# Edits to a helical minibinder against the N-terminal domain of DsbD

The target was the N-terminal domain of the thiol:disulfide interchange protein DsbD from Pseudomonadota. The binding site consisted mostly of loops bearing aromatic, aliphatic and acidic side chains. All structures and binding outcomes described here were computed, and none was measured.

Target sequence: MDKPQPVTKAPDQPDATDSAQVVSVAARWHVNANPASFDYLIPTQLEFTGTNPLTIRYPAGKRFSAAFAREAISVYSGTVAIDADFADQQRPAQLRLRVQACSDEICLPPATLPVPLH

Starting binder (93 residues): NELLDRLERIIDEFERILAEVEEEQLDAVFRTNAKIIIGKIDNIIRKLRPEDKARLEELARRFRRIIENYPGNPRIKEEVRKALEETEKRLAQ

Backbone model:
């Protein structure tokens, strides 16, 4: 099994806001959506220090038939964009993304990716 | 057998991950990976050549020892143990 991290912070995309955080999930991998389908699953989650956002918008997950679950679970794969809005001129001191990546062979320990601030 | 080589590597990685993760995350990592491995064993059983049976039995015994030594939530341990038991019955046939 390769050990490269299957989830990376994508370069920022041009858009109407600087609040969007874009990550890429490698082929054959997925991460849990937010909210996760079961309490034992670690959801994809933006974490903030200093200032809390007014809103966080997680995209809808897709249903996926995982070997470890009888029912389909909600996941993200490919490109994932998560938006957070802050009060005017407020910015967090630090921004991180928590994920747990799974493939059809293994679920990795949860990882926390630093997210650069502009 | 390439399938058995790959199963062995997956079991190796499972064991390493269980040793690395924080206690609070043990159940999530254990349950998900154990169920994946059980499914892989089931798939191999369906394609099993007679000459490969002894090696699959050895790998299944190794996996059972990892399950039995699991120090986390006993309900989750028992869920996995019961699922493995069904797979072991099929392997014995």
């Amino acid at each position: 099994m390769d050990k490269p991290q299957p989830v990376t912070k994508a370069p920022d995309q041009p858009d109407a806001t600087d609040s969007a955080q874009v990550v890429s999930v490698a082929a054959r991998w997925h991460v849990n959506a937010n909210p996760a389908s079961f309490d034992y699953l670690i959801p994809t989650q933006l974490e903030f220090t200093g200032t809390n956002p007014l809103t966080i918008r997680y995209p809808a997950g897709k249903r996926f038939s995982a070997a470890f679950a009888r029912e389909a679970i909600s996941v993200y794969s490919g490109t994932v964009a998560i938006d957070a809005d802050f009060a005017d001129q407020q910015r967090p001191a630090q921004l991180r993304l928590r994920v747990q990546a799974c493939s059809d062979e293994i679920c990795l320990p949860p990882a926390t990716l630093p997210v650069p601030l502009h | 057998n390439e399938l058995l080589d790959r199963l062995e590597r997956i079991i190796d990685e499972f064991e390493r991950i269980l040793a690395e993760v924080e206690e609070e995350q043990l159940d999530a990592v254990f349950r998900t990976n154990a169920k994946i491995i059980i499914g892989k064993i089931d798939n191999i059983i369906r394609k099993l050549r007679p000459e490969d049976k002894a090696r699959l039995e050895e790998l299944a015994r190794r996996f059972r020892r990892i399950i039995e030594n699991y120090p986390g939530n006993p309900r989750i341990k028992e869920e996995v143990r019961k699922a493995l038991e069904e797979t072991e019955k099929r392997l014995a046939q």

Each design was made from the working design, the best so far, and replaced it only if predicted to bind better. All edits were to the binder.

## R31L

Binder R31, in helix 2, rested against target Y40. The R31L variant was predicted to bind about as well as the working design. Leucine kept the contact, suggesting that the ring needed no positive charge beside it.

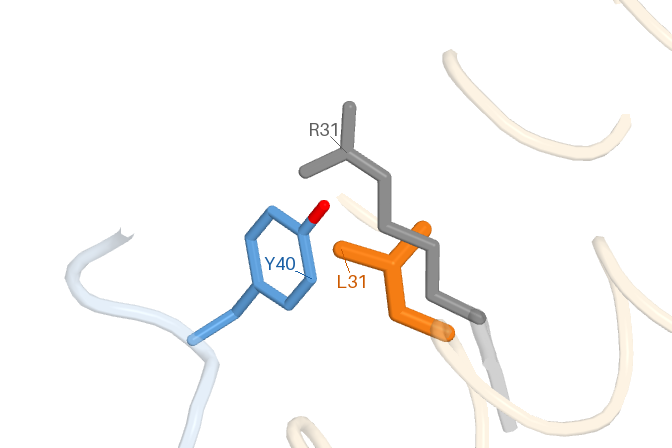
R31L near target Y40, with the old side chain in gray, the new one in orange and target residues in blue. Each close-up shows one of several predicted models, with close polar atoms joined by dashes; the text counts only contacts that most of the models share.

## K35I

Binder K35, in helix 2, lay against target F68. The predicted effect of K35I on target engagement was negligible. Isoleucine found no stable partner, and binder T32 lost touch with target Y40 and F68, so these contacts apparently contributed little in this pose.

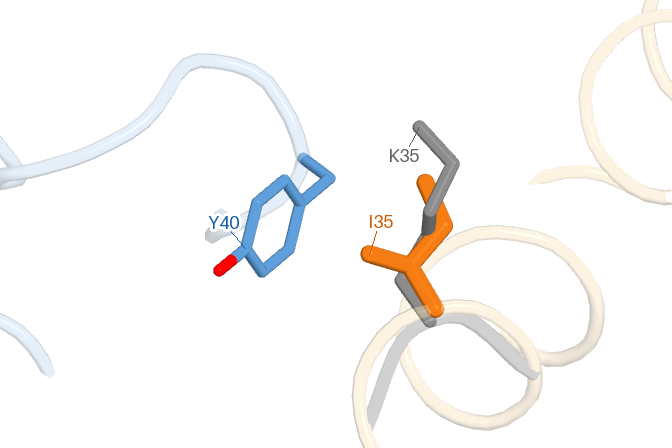
K35I near target Y40, with the old binder overlaid on the new pose.

## N33K

Binder N33, in helix 2, contacted target I106 and C107 and hydrogen-bonded to the latter's backbone. Against the working design, N33K was expected to bind far more weakly. No reliable pose emerged. A long, charged side chain may have been hard to accommodate against this largely nonpolar stretch.

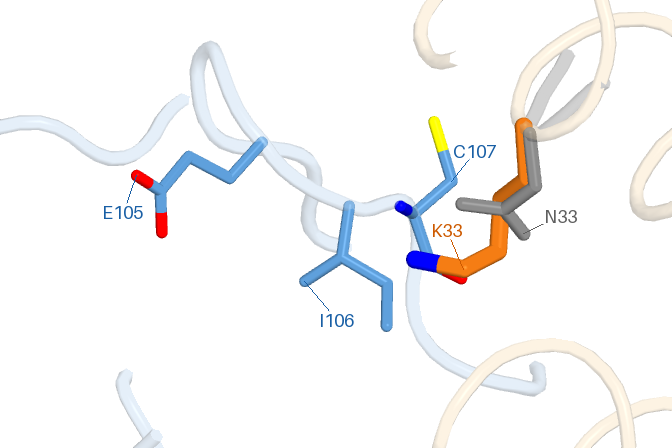
N33K overlaid on the earlier pose, near target E105, I106 and C107.

## E13D+R31Q

Binder E13, in helix 1, formed a salt bridge with target K3 and touched target I106, while binder R31 met target Y40. The modeled complex suggested that E13D+R31Q left binding essentially unchanged. The shorter acid and the neutral glutamine preserved these contacts, which probably explained the tolerance.

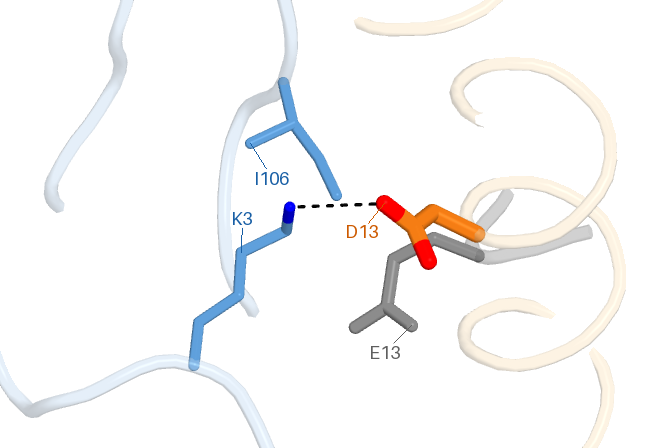
E13D near target K3 and I106.

## K35W

Binder K35 sat against target F68. The K35W variant was predicted to bind better and became the working design. Tryptophan retained the contact, while binder A28 reached target I42 and binder R31 gained hydrogen bonds to target Y40 and the F68 backbone. The broad ring probably covered the phenylalanine better than lysine or isoleucine, helping to seat the helix.

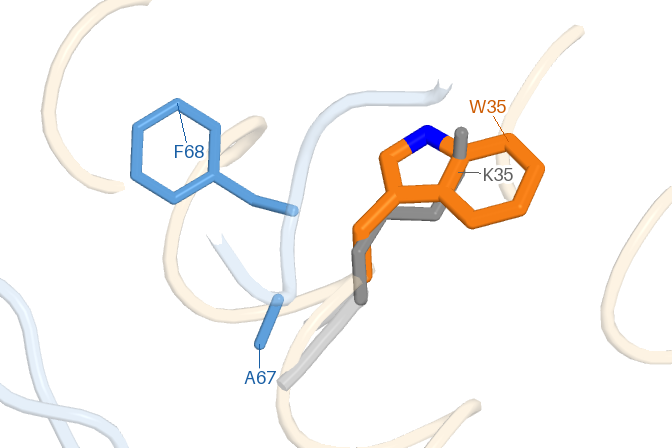
K35W near target A67 and F68.

## W35H+K40Y

Binder W35 rested on target F68; binder K40, also in helix 2, touched target E105 and hydrogen-bonded to the target D104 backbone. Predicted engagement improved with W35H+K40Y, and both edits were carried forward.

The pose shifted. Histidine now met target Y40, while the new tyrosine lay against target A67 and F68 and kept the backbone hydrogen bond. Binder R9 replaced R6 in the salt bridge to target E105. Pairing rings with both target aromatics may have helped, although this design did not separate the edits.

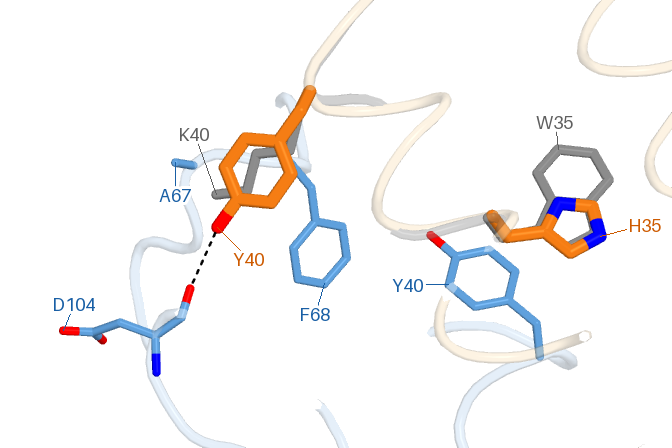
W35H+K40Y near target Y40, A67, F68 and D104, with the old binder overlaid on the new pose.

## A28E+G39N

In helix 2, binder A28 contacted target P110 and binder G39 grazed target F68. A28E+G39N was expected to bind far more weakly than the working design. Glutamate reached target I42 and paired with target R98, and asparagine touched target F68 and hydrogen-bonded to target Y40. However, binder T32 lost its hydrogen bond to target Q100. The larger polar side chains may have disturbed a close fit.

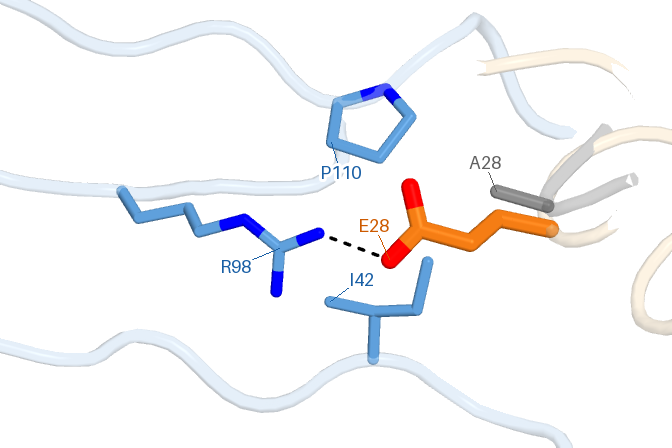
A28E near target I42, R98 and P110.

## E13M+T32M

Binder E13 touched target I106. Binder T32, in helix 2, lay against target Q100 and C107 and hydrogen-bonded to target Q100 and the Y40 backbone. Modeling suggested that E13M+T32M greatly loosened binding. M13 still touched target I106, and M32 met target L41 and C107 without forming hydrogen bonds. Loss of the threonine hydroxyl was a plausible cause, though not an isolated one.

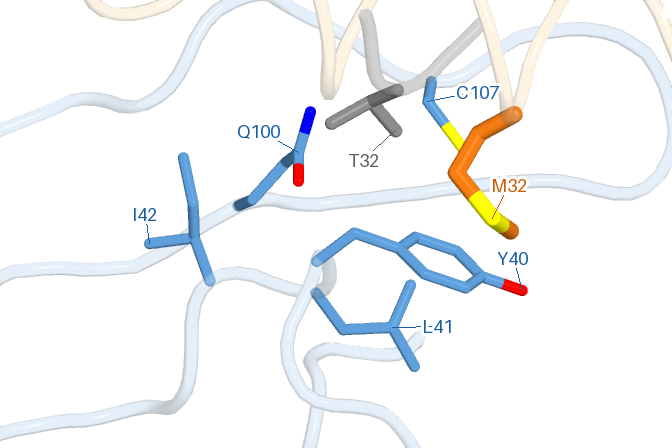
T32M near target Y40, L41, I42, Q100 and C107.

## A28I+R46M

Binder A28 contacted target P110, and binder R46, in helix 2, lay near the similarly charged target R70. Predicted binding of A28I+R46M was equivalent to that of the working design. Isoleucine added contact with target I42, and methionine removed the like-charge pairing while only brushing target R70. The contacts did not explain why these seemingly favorable changes brought no gain.

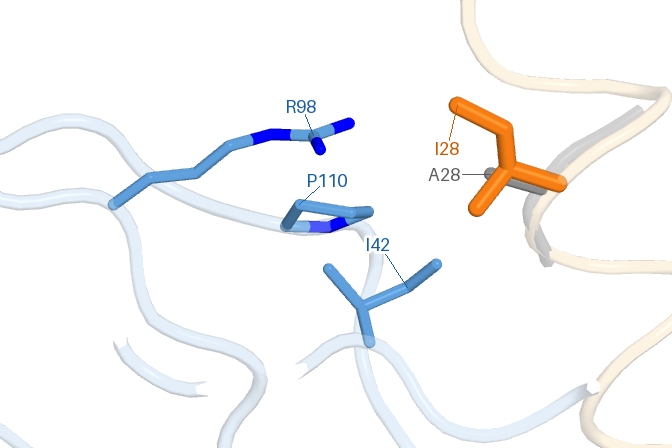
A28I near target I42, R98 and P110.

## Y40K

Binder Y40 covered target A67 and F68 and hydrogen-bonded to the target D104 backbone. Predicted engagement fell sharply with Y40K. The pose shifted, and lysine touched target E105 and formed a salt bridge with target D104. This single reversion showed that the tyrosine mattered with binder H35 present, probably because an exposed ion pair could not replace burial of a ring.

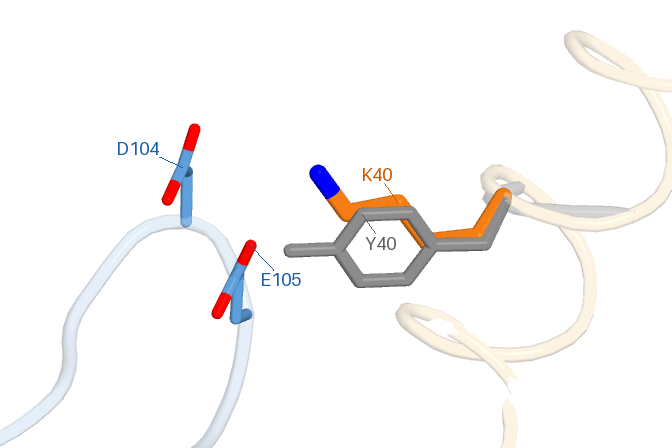
Y40K near target D104 and E105, with the old binder overlaid on the new pose.

## Q25M+N33V

Binder Q25, in helix 2, touched target P109, while binder N33 contacted target I106 and C107 and hydrogen-bonded to the latter's backbone. Q25M+N33V was expected to bind much more weakly than the working design. Methionine only skimmed target R98 and P110, valine had no stable partner, and binder I17 and V21 lost contacts along target I106 to P109. Valine may have been too short to offset the lost hydrogen bond, but either edit could have contributed.

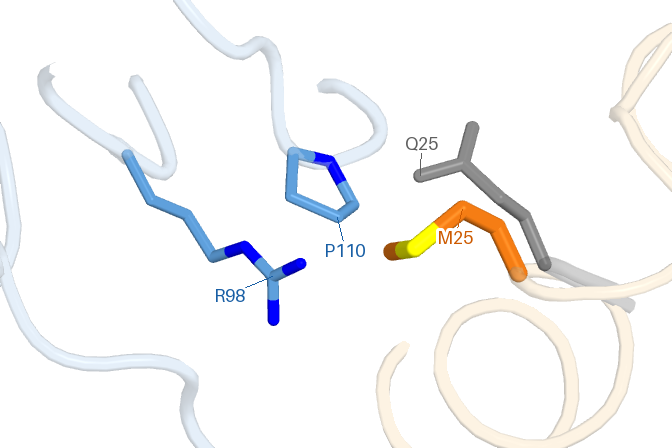
Q25M near target R98 and P110, with the old binder overlaid on the new pose.

## I36V+N43L

In helix 2, binder I36 rested on target F68 and binder N43 hydrogen-bonded to the target A67 backbone. The model suggested that I36V+N43L loosened binding. Valine still reached target F68, whereas leucine, unable to make the hydrogen bond, hardly met target A67. Either that loss or the smaller side chain at position 36 could have been responsible.

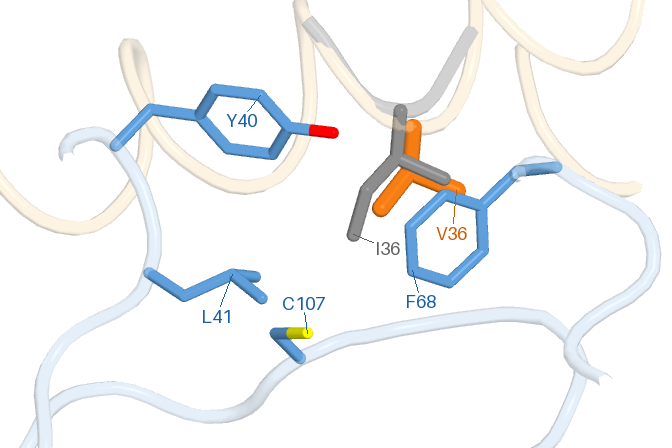
I36V near target Y40, L41, F68 and C107.

## E13R

Binder E13 lay against target I106. The E13R variant was predicted to bind comparably to the working design. Arginine exchanged that contact for a salt bridge with target E105. Tolerance of a charge reversal suggested a peripheral position with little charge preference.

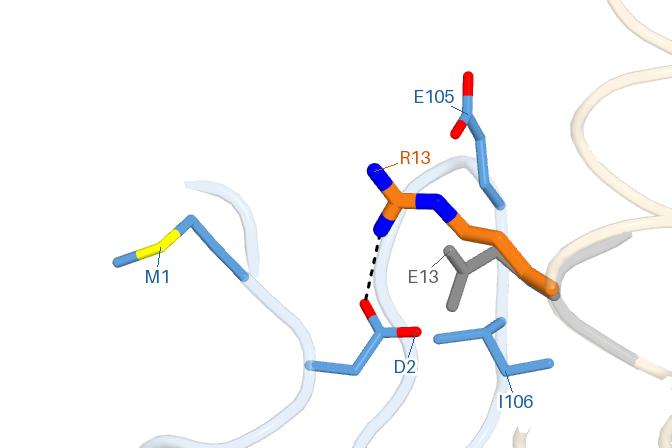
E13R near target M1, D2, E105 and I106.

## V21L+I36A

Binder V21, in the loop after helix 1, touched target P109, and binder I36 contacted target F68. Predicted engagement was reduced by V21L+I36A. Leucine kept the proline contact, but alanine had no lasting partner, and binder T32 and N43 lost their hydrogen bonds to the target backbone. Removing bulk at position 36 probably unsettled helix 2, although V21L was not tested alone.

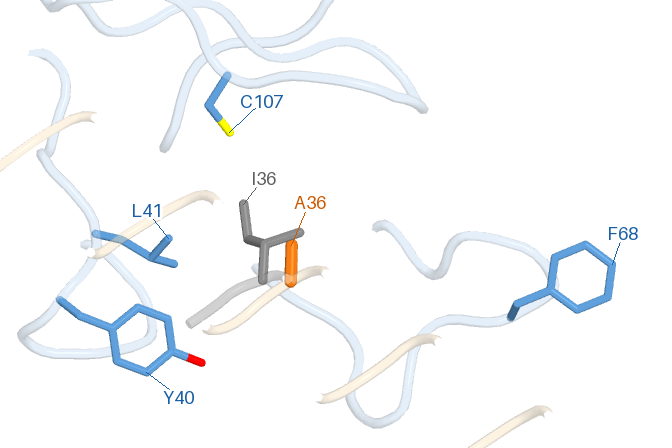
I36A near target Y40, L41, F68 and C107.

## R9Y+T32L

Binder R9, in helix 1, formed a salt bridge with target E105. Binder T32 contacted target Q100 and C107 and hydrogen-bonded to target Q100 and the Y40 backbone. R9Y+T32L was expected to bind far more weakly than the working design. No dependable pose was obtained. The result was consistent with a need for a small hydroxyl-bearing residue at position 32, although the salt-bridging arginine was also removed.

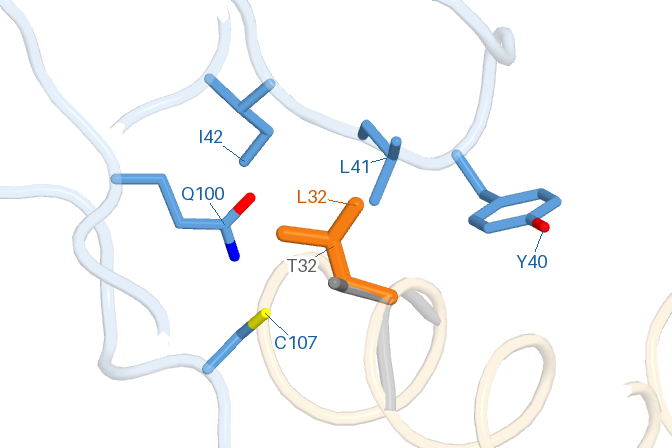
T32L overlaid on the earlier pose, near target Y40, L41, I42, Q100 and C107.

## E20L+N33L

Binder E20, in helix 1, had no stable target contact; binder N33 touched target I106 and C107 and hydrogen-bonded to the latter's backbone. The modeled complex suggested that E20L+N33L tightened binding, and the variant became the working design.

The pose shifted, placing L33 and binder I17 on target P109 and binder V29 on target P110. The asparagine's hydrogen bond was therefore dispensable. Leucine, longer than valine and uncharged unlike lysine, may have suited the nonpolar proline ring. L20 made no lasting contact, but an indirect contribution could not be excluded.

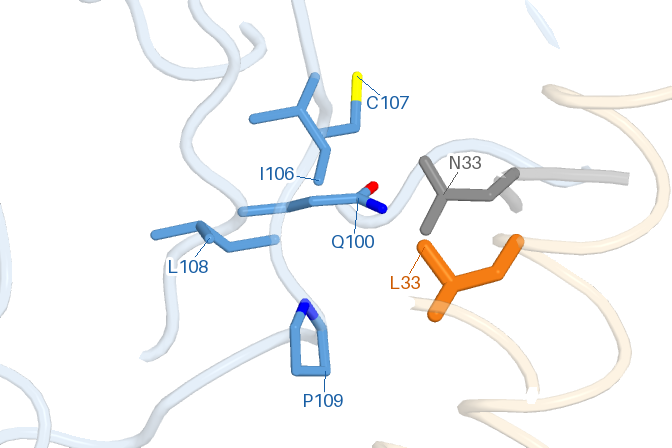
N33L near target Q100 and I106 to P109.

## E13D+L33Q

Binder E13 touched target I106, and binder L33 rested on target P109. Predicted binding of E13D+L33Q was far worse than that of the working design. Aspartate moved to target M1, glutamine hydrogen-bonded to target Q100, and binder V29 also left target P109. Because E13D had been tolerated in an earlier design, loss of nonpolar cover over the proline was the likelier cause.

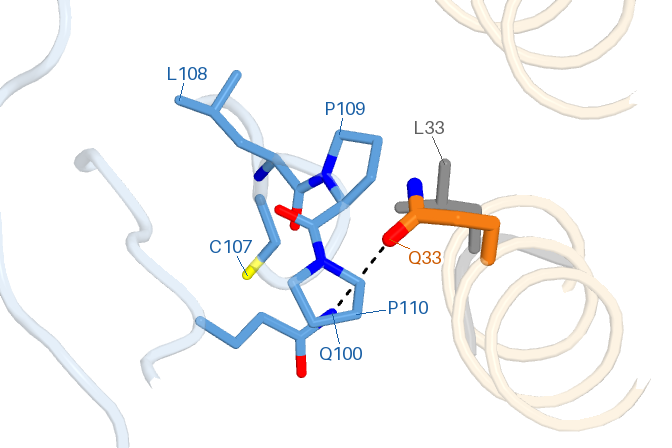
L33Q near target Q100 and C107 to P110.

## I36A+Y40E

Binder I36 nestled among target Y40, L41, F68 and C107, and binder Y40 covered target A67 and F68. Predicted engagement was greatly reduced by I36A+Y40E. The variant yielded no trustworthy pose. Together, the edits probably stripped the hydrophobic center of the interface and brought a negative charge near the acidic target D104 and E105.

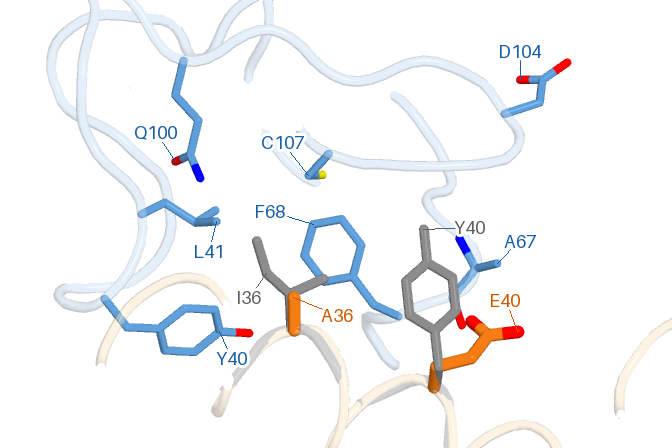
I36A+Y40E overlaid on the earlier pose, near target Y40, L41, A67, F68, D104 and C107.

## T32V+I36F

Binder T32 touched target I42 and hydrogen-bonded to target Q100 and the Y40 backbone, while binder I36 sat among target Y40, L41, F68 and C107. T32V+I36F was expected to bind far more weakly than the working design. No pose could be assigned with confidence. Valine resembles threonine but lacks its hydroxyl, and phenylalanine may have overfilled the pocket; their effects were not separable.

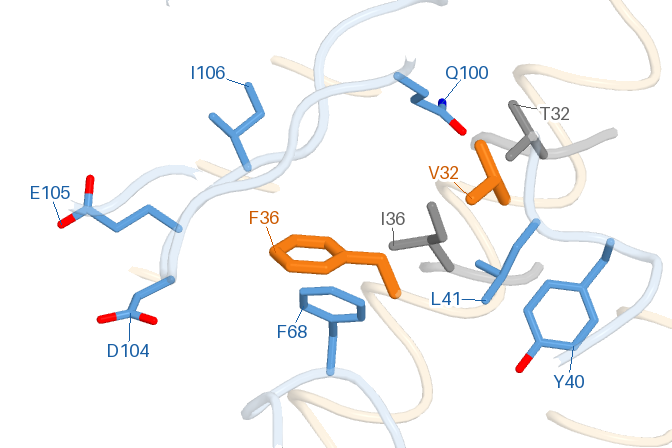
T32V+I36F near target Y40, L41, F68, Q100 and D104 to I106.

## Final design

The best design differed from the start by E20L+N33L+K35H+K40Y. It was predicted to bind far better, with a confidently modeled interface.

Final sequence: NELLDRLERIIDEFERILALVEEEQLDAVFRTLAHIIIGYIDNIIRKLRPEDKARLEELARRFRRIIENYPGNPRIKEEVRKALEETEKRLAQ

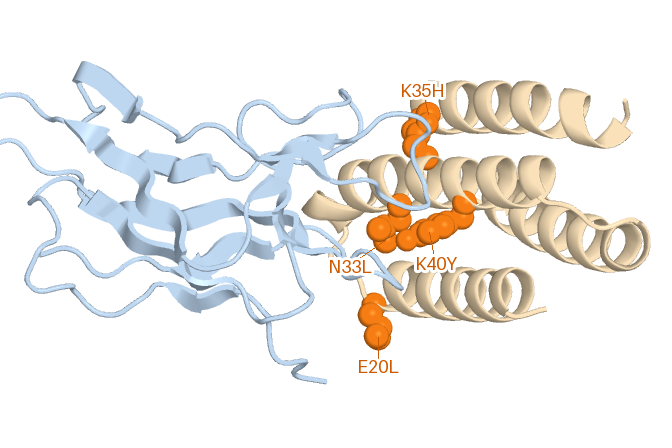
The final complex, with the target in pale blue, the binder in pale orange and side chains that differ from the start as orange spheres.

## What the predictions favored

Helix 2 carried most of the interface. The predictions favored tyrosine at binder position 40 over target A67 and F68, and a ring at position 35, finally histidine against target Y40. They also favored isoleucine at 36 in the hydrophobic pocket and leucine at 33 on target P109. Polar support came from binder T32, hydrogen-bonded to target Q100 and the Y40 backbone, and binder N43, bonded to the target A67 backbone. The evidence for I36, T32, N43, L33 and H35 came from paired edits and was less direct than that for binder Y40.

Binder positions 13, 31 and 46 tolerated some substitutions, and new salt bridges brought no predicted gain. The predictions argued against charged residues at binder positions 33 and 40, removing the hydroxyl at 32, shrinking or enlarging residue 36, and introducing larger polar side chains at 28 and 39 together.